Designing a minibinder against signal recognition particle 19 kDa protein

The target is the signal recognition particle 19 kDa protein from Methanocorpusculaceae.

Target sequence: MAIRFLYPCYFDASLTRSEGRRVAMSLAVSAPNMAMISRAAKVCGVSVLDEERDAHHPAQWYKAGGRIRVEYAGSKEDLLRSVAGKLGGK

Starting binder sequence: SLKRIIRLAAKTQRKLAKIYKKYSGLDSKLLNKTADNMEEMAEDGDVAGVLSAGLHAVDVVKDKVPKKEAKKIKNKFRKLYKKYKNQ

Modelled complex:
């Protein structure tokens, strides 16, 4: 059982990787927010333990976009790809 | 361990906050908040994200601190990245 944090910036097409984007541009979306990533995680069957609206990724220290806390046993890279897939589609 | 590397990165970020306050006289609260957030990432093990954030923070503040001080902190983050790659 592993605890993972997911931030909206991970999926944001407007950001560079140094600004906090973690997924490839082909998987990134426009204007992601905490609610969108929480819904996407739930659709993936991932347990969402907490939603923290005042949190920010270290690279986004000007902007509190929030984060979700999830349980996920696999790799974070696999988690990010799965969640990104549900952000862009059904 | 990855948690130890993340905690050292947070310590390095707090050093940057001190240097920023010393040389700029400006509020370093956001830099310290970023270090707190780095420490929280220890449970997640996201070393690449933490070190990227640290390098970005140096880049943001470099015009307000001496070049030698900024480079020293930048090199500390790079050394931690090398440790991460050797894990």
């Amino acid at each position: 059982m592993a605890i993972r944090f997911l931030y909206p910036c991970y999926f944001d097409a407007s950001l560079t990787r140094s600004e906090g984007r973690r997924v490839a541009m082909s998987l990134a979306v426009s204007a992601p927010n905490m609610a969108m990533i929480s819904r996407a995680a739930k659709v993936c069957g991932v347990s969402v333990l907490d939603e923290e609206r005042d949190a920010h990724h270290p690279a986004q220290w000007y902007k509190a976009g929030g984060r979700i806390r999830v349980e996920y046993a696999g790799s974070k890279e696999d988690l990010l790809r799965s969640v990104a897939g549900k952000l862009g589609g059904k | 361990s990855l948690k130890r590397i993340i905690r050292l990165a947070a310590k390095t970020q707090r050093k940057l906050a001190k240097i920023y306050k010393k040389y700029s006289g400006l509020d370093s609260k956001l830099l310290n908040k970023t270090a707190d957030n780095m420490e929280e990432m220890a449970e997640d093990g996201d070393v690449a994200g933490v070190l990227s954030a640290g390098l970005h923070a140096v880049d943001v503040v470099k015009d307000k601190v001496p070049k030698k001080e900024a480079k020293k902190i930048k090199n500390k983050f790079r050394k931690l990245y090398k440790k991460y790659k050797n894990q």

All structures and binding effects described here are computed predictions, not laboratory measurements.

Variant 1. What does E to D at position 40 of the binder do to its interaction with the target? Result: It loosens the predicted interaction. In the starting design, E40 on the binder's second helix forms a salt bridge with target R67. Aspartate keeps the charge but is one carbon shorter, so it may reach poorly in this setting, though the variant cannot be placed reliably enough to tell. The starting design remains the running best.

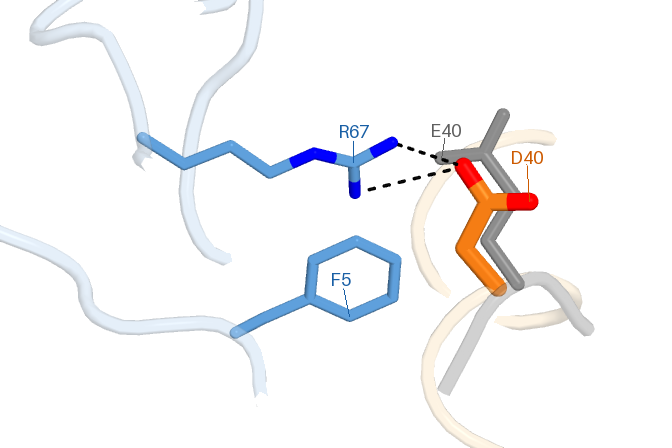
E to D at position 40 near target F5 and R67, with the old side chain gray, the new one orange and target residues blue. Each close-up shows one of several predicted models, with close polar atoms joined by dashes; a bond that most other predictions lack is treated as absent in the text.

Variant 2. What is your call on E to M at position 43: keep, cut, or indifferent? Result: Indifferent; predicted binding is flat. Binder E43 lies in a loop and only grazes target I3, so there may be little to lose. The modelled complex with methionine is too uncertain to show what it touches, and E43 stays.

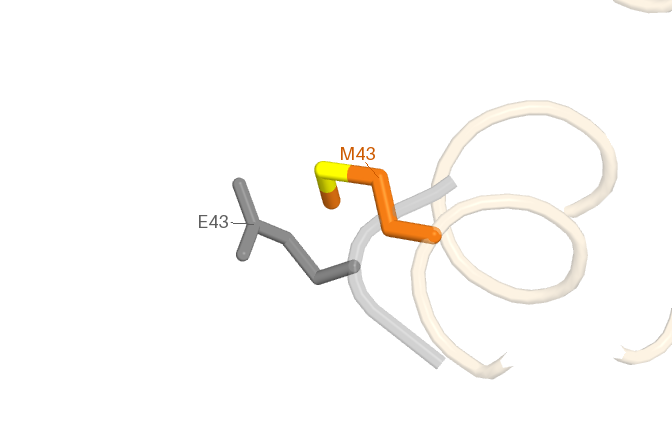
E to M at position 43, with no target residue near enough to draw.

Variant 3. Would L to E at position 30 strengthen the binder's grip? Result: No, predicted binding stays roughly where it was. L30, on the binder's second helix, rests against target W61. With no dependable structure for the glutamate variant, we can infer only that this leucine is not essential. The substitution is not kept.

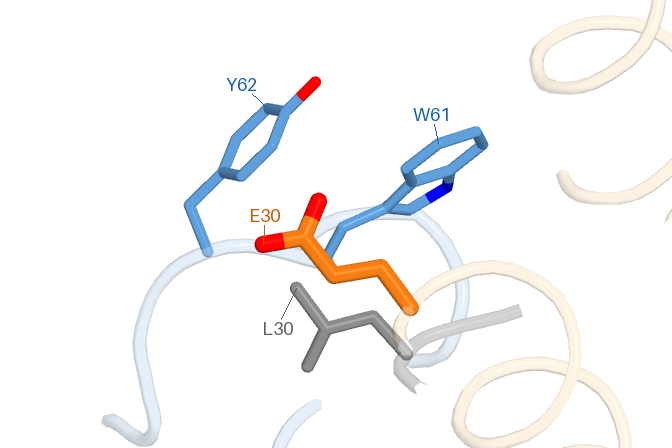
L to E at position 30, beside target W61 and Y62.

Variant 4. With E to F at position 43, would the binder hold the target more firmly? Result: No, less firmly in the prediction, so E43 stays. A rigid aromatic ring replaces the glutamate that brushes target I3. Since flexible methionine is tolerated, the ring's shape is a likelier cause than the lost charge, but no reliable pose confirms this.

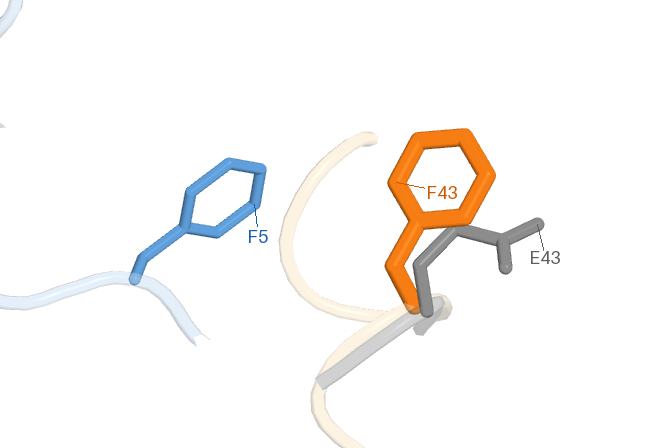
E to F at position 43, beside target F5.

Variant 5. What does E to K at position 40 do to the interaction? Result: It loosens the computed interaction and is dropped. The binder's E40 pairs with target R67, whereas lysine would bring a positive charge toward that positive arginine. Repulsion is plausible, although the new arrangement of the two proteins is uncertain.

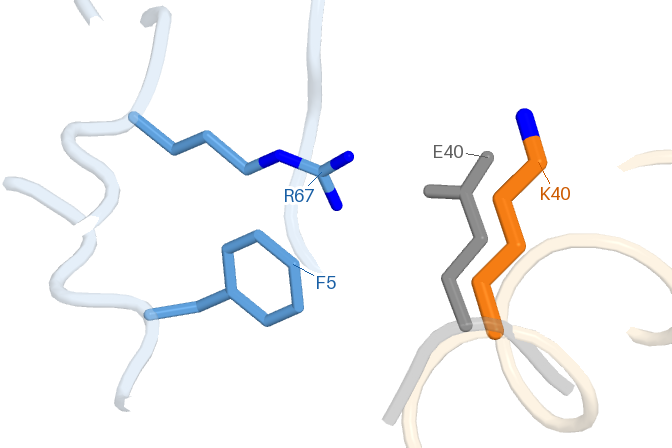
E to K at position 40, beside target F5 and R67.

Variant 6. Take L to S at position 30, A to I at position 42 and A to I at position 57 together: keep, cut, or indifferent? Result: Keep; predicted binding improves, and this becomes the running best. Binder S30 still touches target W61. On the third helix, I57 now packs against that same tryptophan, where alanine made no lasting contact. Loop position 42 has no steady partner before or after, while binder E43 gains packing with target I3 and F5 and a salt bridge to target R69. Fuller nonpolar cover for the tryptophan may help, but no single substitution can take the credit.

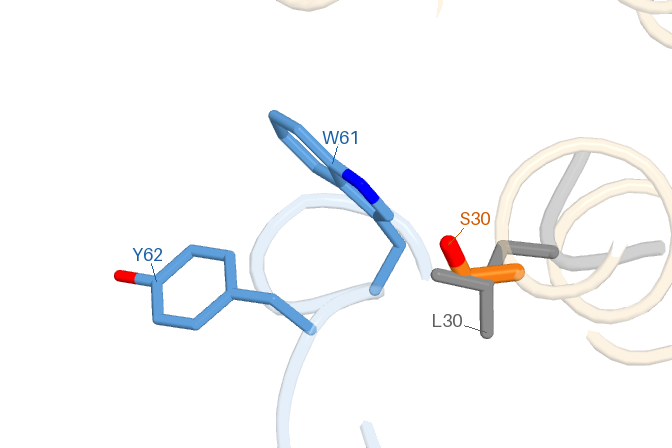
L to S at position 30, beside target W61 and Y62.

Variant 7. Would N to S at position 37 strengthen the grip? Result: Yes, it strengthens predicted binding and is carried forward. In the running best, N37 on the second helix touches target H56 and hydrogen bonds to it. Serine bonds to that residue's backbone and lies against both target H56 and P58. Its shorter side chain may let the helix settle closer to this target loop while still offering a polar group.

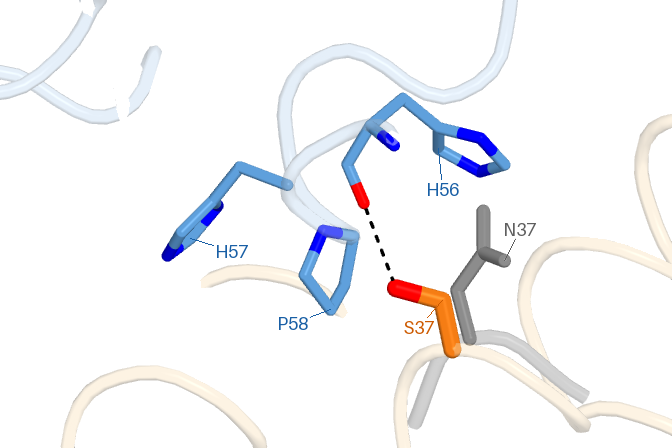
N to S at position 37, beside target H56, H57 and P58.

Variant 8. With S to A at position 37, E to F at position 40 and H to M at position 56, would the binder hold more firmly? Result: No, it is predicted to hold far less firmly, and all three are discarded. Alanine lacks the hydroxyl that bonds to the backbone of target H56, and phenylalanine cannot form a salt bridge with target R67. The binder's own H56, which rests on target S18 from the third helix, is also replaced. Lost polar contacts may be responsible, but no trustworthy pose emerges and the effects cannot be separated.

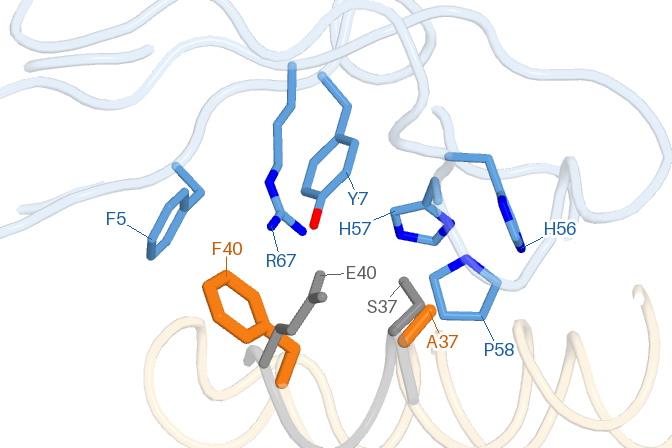
S to A at position 37 and E to F at position 40, with target F5, Y7, H56, H57, P58 and R67.

Variant 9. What does G to I at position 49 do to the interaction? Result: It greatly tightens the predicted interaction, giving a new running best. G49, on the binder's third helix, just brushes target H57; isoleucine reaches target R17, H57 and A59, all lightly. Elsewhere, binder K33 gains packing with target H56, binder S37 a hydrogen bond to target Y7, and binder E40 packing with target F5. Binder M41 and E43 lose contact with target F5, and E43 also leaves target I3. The light touches alone hardly explain so large a gain, so isoleucine may also steady the helix or shift how the binder sits.

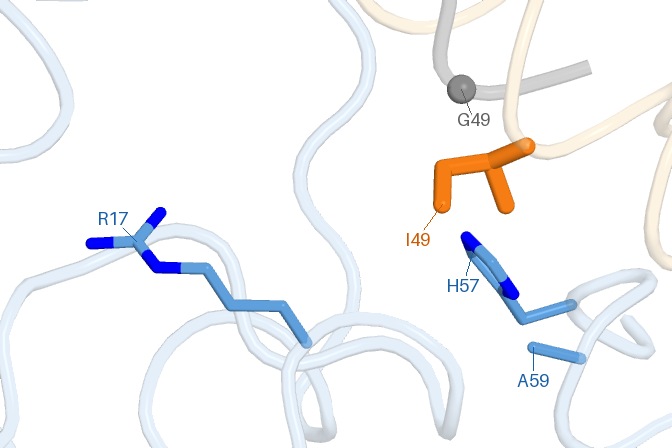
G to I at position 49, beside target R17, H57 and A59.

Variant 10. What is your call on E to V at position 40, I to L at position 49 and I to G at position 57: keep, cut, or indifferent? Result: Cut; predicted binding worsens sharply. Binder V40 retains contact with target F5 but has no charge, and binder L49 packs against target S18, H57 and A59, more substantially than isoleucine does. Binder G57 keeps only a faint touch on target W61. Losing that packing and placing flexible glycine in a helix is a plausible cost, though this variant does not isolate it.

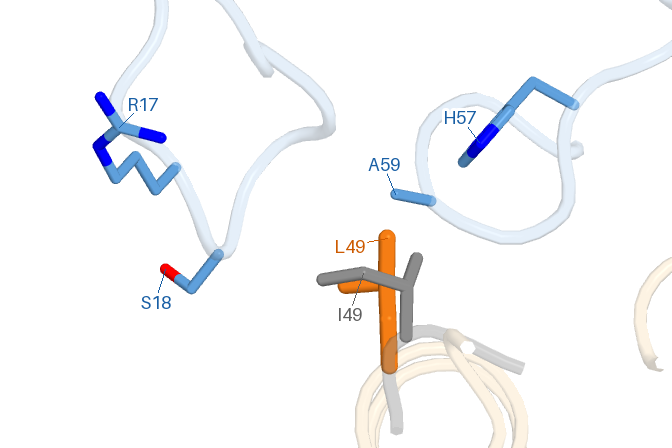
I to L at position 49, beside target R17, S18, H57 and A59.

Variant 11. Would D to P at position 36 strengthen the grip? Result: No, it greatly weakens the predicted grip and is rejected. Binder D36 only skims target R67, but it sits within the second helix, which carries much of the interface. Proline lacks the backbone amide hydrogen that a helix uses and may distort this one. The variant yields no reliable complex to inspect.

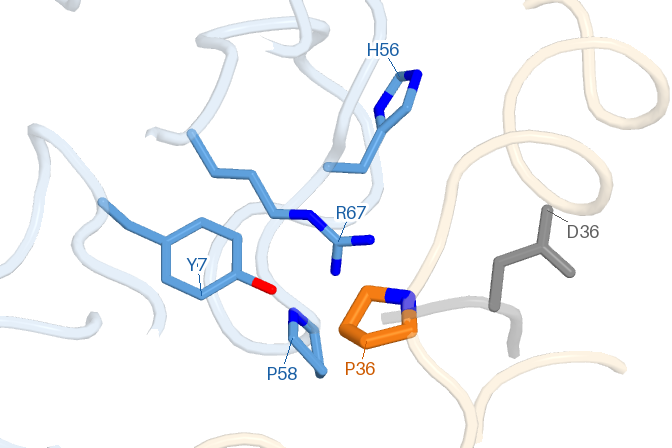
D to P at position 36, with target Y7, H56, P58 and R67.

Variant 12. With K to R at position 33, would the binder hold more firmly? Result: No, about as firmly as before in the prediction. From the second helix, either side chain lies against target D54 and H56. Both are long and positively charged, which probably makes them interchangeable here. The running best keeps K33.

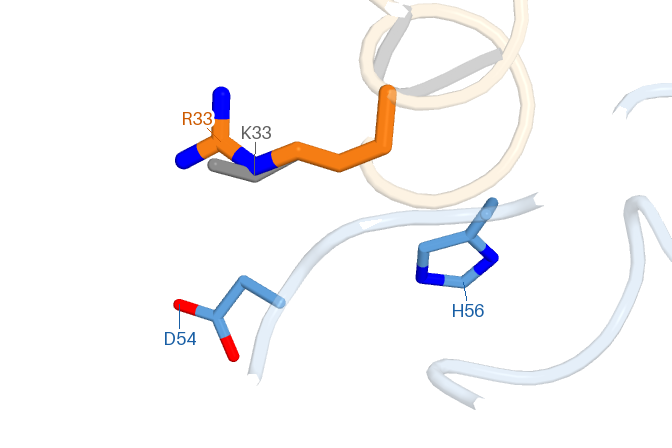
K to R at position 33, beside target D54 and H56.

Variant 13. What does S to T at position 37 do to the interaction? Result: It loosens the modelled interaction, so S37 stays. Threonine preserves the hydrogen bond to the backbone of target H56 and packs against target Y7 and H56, but loses serine's bond to Y7 and its contact with target P58. Binder M41 also leaves target Y7. New packing of binder S30 against target Y62 and a bond from binder T34 to the backbone of target W61 do not compensate. The extra methyl group may crowd a tight site.

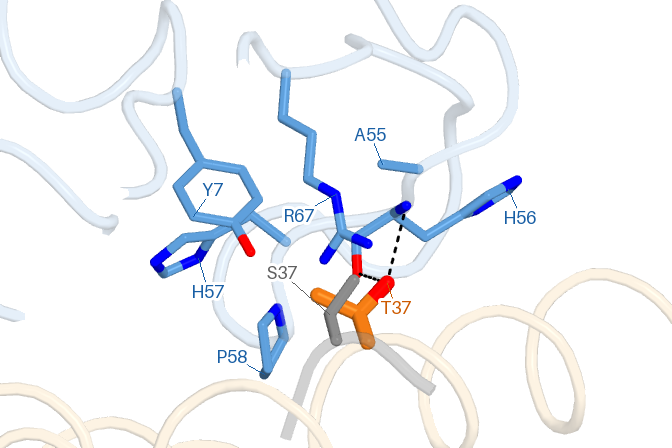
S to T at position 37, with target Y7, H56, P58 and their neighbours.

Variant 14. For E to P at position 40, is it keep, cut, or indifferent? Result: Cut; computed binding worsens. Proline touches target F5 just as glutamate does, but the hydrogen bond from binder S37 to target Y7 disappears. Proline may disturb the preceding turn of the helix, and it also removes a negative charge near target R67.

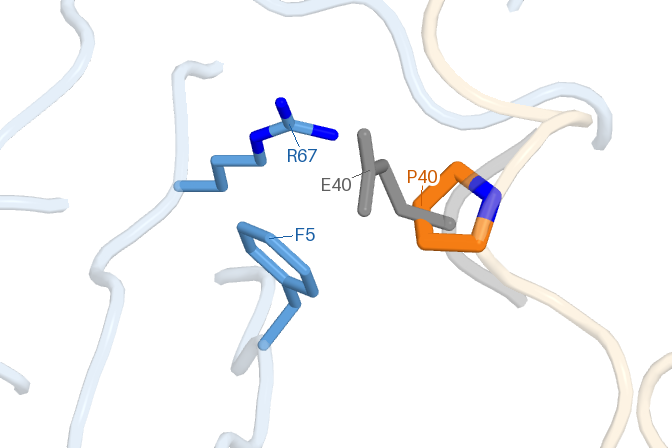
E to P at position 40, beside target F5 and R67.

Variant 15. Would E to D at position 40, made in the present running best, strengthen the grip? Result: Yes, it strengthens predicted binding and is kept. Binder E40 now lies against target F5 without its earlier salt bridge, whereas aspartate keeps the packing and pairs with target R67. The same substitution is unfavorable in variant 1. The intervening changes may have repositioned the helix so that the shorter acid fits, a reason to retest substitutions as their surroundings change.

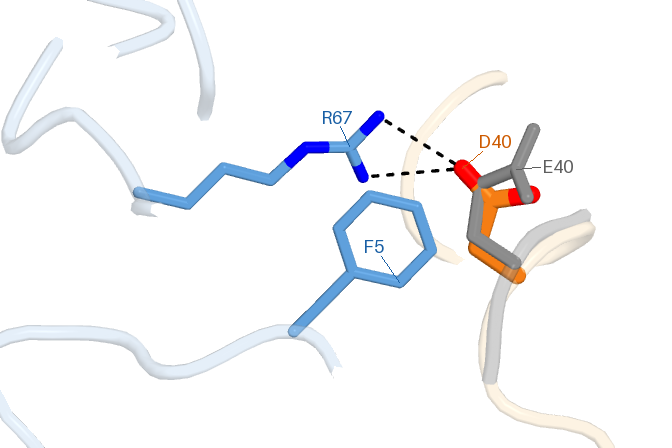
E to D at position 40, beside target F5 and R67.

Variant 16. With I to A at position 49, would the binder hold more firmly? Result: No, less firmly as modelled, so I49 stays. Isoleucine brushes target R17, S18, H57 and A59, while alanine makes no lasting contact. Alanine suits helices well, so helix stability alone is unlikely to explain isoleucine's advantage over glycine. Its bulk seems to matter even though each touch is light.

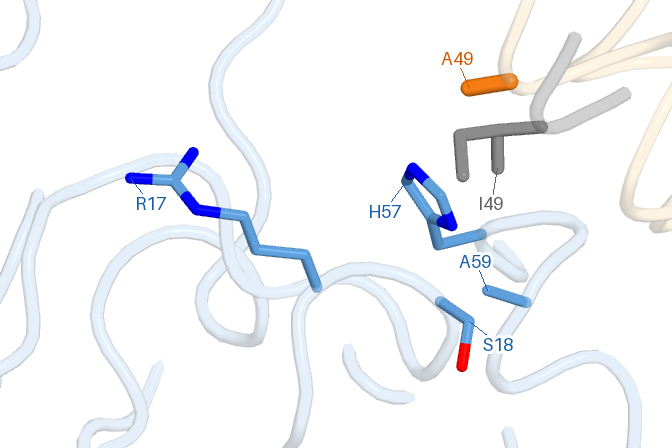
I to A at position 49, with target R17, S18, H57 and A59.

Variant 17. What do K to L at position 33, D to F at position 40 and D to Y at position 46 together do to the interaction? Result: They greatly loosen the predicted interaction, and none is kept. In the running best, binder K33 lies against target D54 and H56, binder D40 pairs with target R67, and D46 on the binder's third helix pairs with target R22. Uncharged replacements cannot make those salt bridges, which may explain the decline. The variant's placement is uncertain, and no one substitution can be blamed.

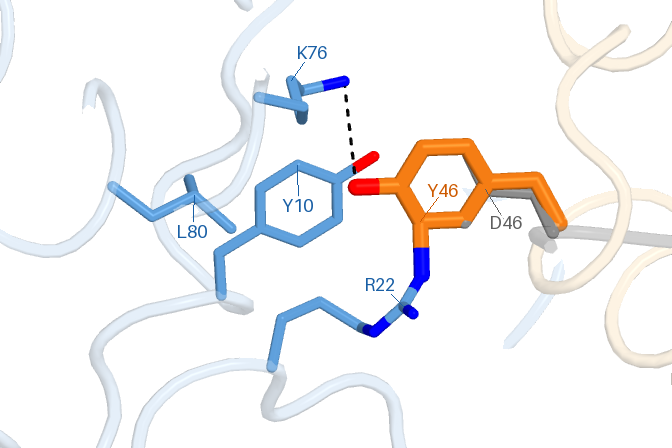
D to Y at position 46, with target Y10, R22, K76 and L80.

Variant 18. What is your call on V to Y at position 60: keep, cut, or indifferent? Result: Indifferent; predicted binding is flat. From the binder's third helix, valine and tyrosine both rest against target W61. The larger ring finds no new partner, suggesting that valine already supplies the useful nonpolar contact. V60 stays.

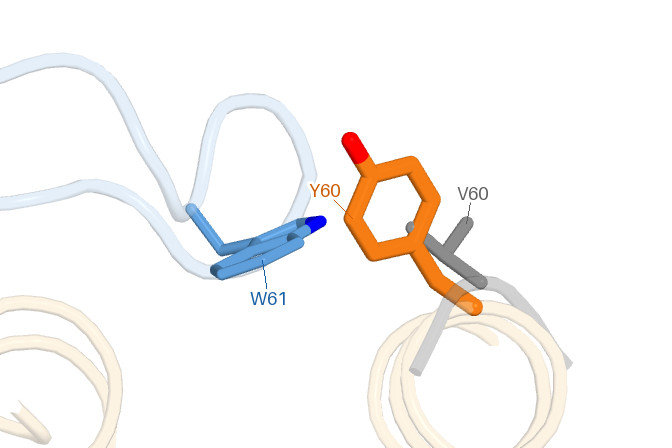
V to Y at position 60, beside target W61.

Variant 19. Would K to N at position 33 strengthen the grip? Result: No, it weakens the predicted grip, and K33 stays. Asparagine still touches target H56, but exchanges lysine's packing against target D54 for a hydrogen bond to its backbone. Since arginine does as well as lysine, length or positive charge near this acidic residue seems worth more than the added bond.

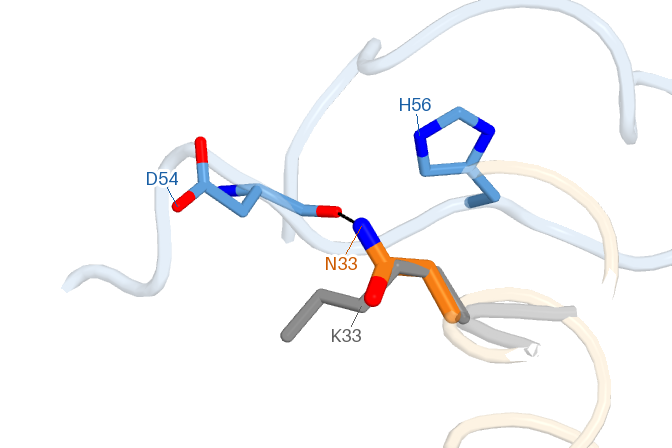
K to N at position 33, beside target D54 and H56.

The best design overall is variant 15, which is predicted to bind far better than the start. It carries L to S at position 30, N to S at position 37, E to D at position 40, A to I at position 42, G to I at position 49 and A to I at position 57.

Final binder sequence: SLKRIIRLAAKTQRKLAKIYKKYSGLDSKSLNKTADSMEDMIEDGDVAIVLSAGLHIVDVVKDKVPKKEAKKIKNKFRKLYKKYKNQ

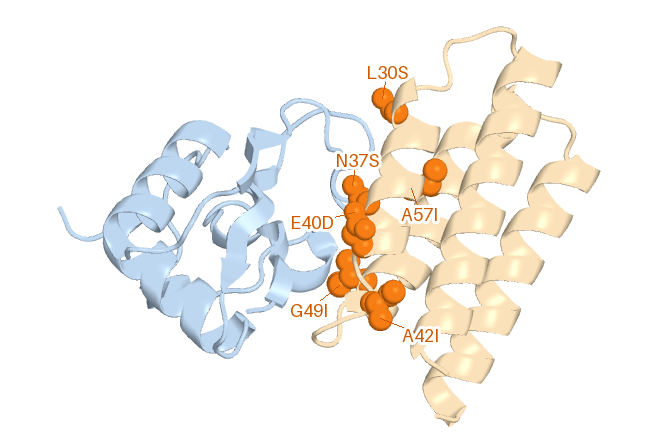
The whole final complex, with the target pale blue, the binder pale orange and side chains that differ from the start as orange spheres.

Against this target, the predictions favor a binder that covers target P58 and W61 with mostly nonpolar side chains. Binder T34, M38, M41 and A53 meet the proline, while binder L31, T34, I57 and V60 surround the tryptophan, joined by S30. Positions 30 and 60 appear tolerant of change. Position 49 favors the bulk of isoleucine over glycine or alanine, near target R17, H57 and A59.

Around that core, the predictions favor closely fitted polar residues. Binder position 37 does best with serine, which bonds to target Y7 and the backbone of target H56. Position 33 suits a long, positive side chain beside target D54. Acids face the target's basic residues: binder D40 pairs with target R67 while resting on target F5, binder D46 with target R22, and binder E43 with target R4 and K76. Binder D44 also contacts target R22 and K76. The preferred length of the acid at position 40 depends on the rest of the design.

The predictions disfavor proline at positions 36 and 40, lysine at 40, threonine at 37, asparagine at 33 and phenylalanine at 43. Evidence from combined substitutions also argues, less specifically, against glycine at 57 and against trading several polar contacts for hydrophobic side chains at once.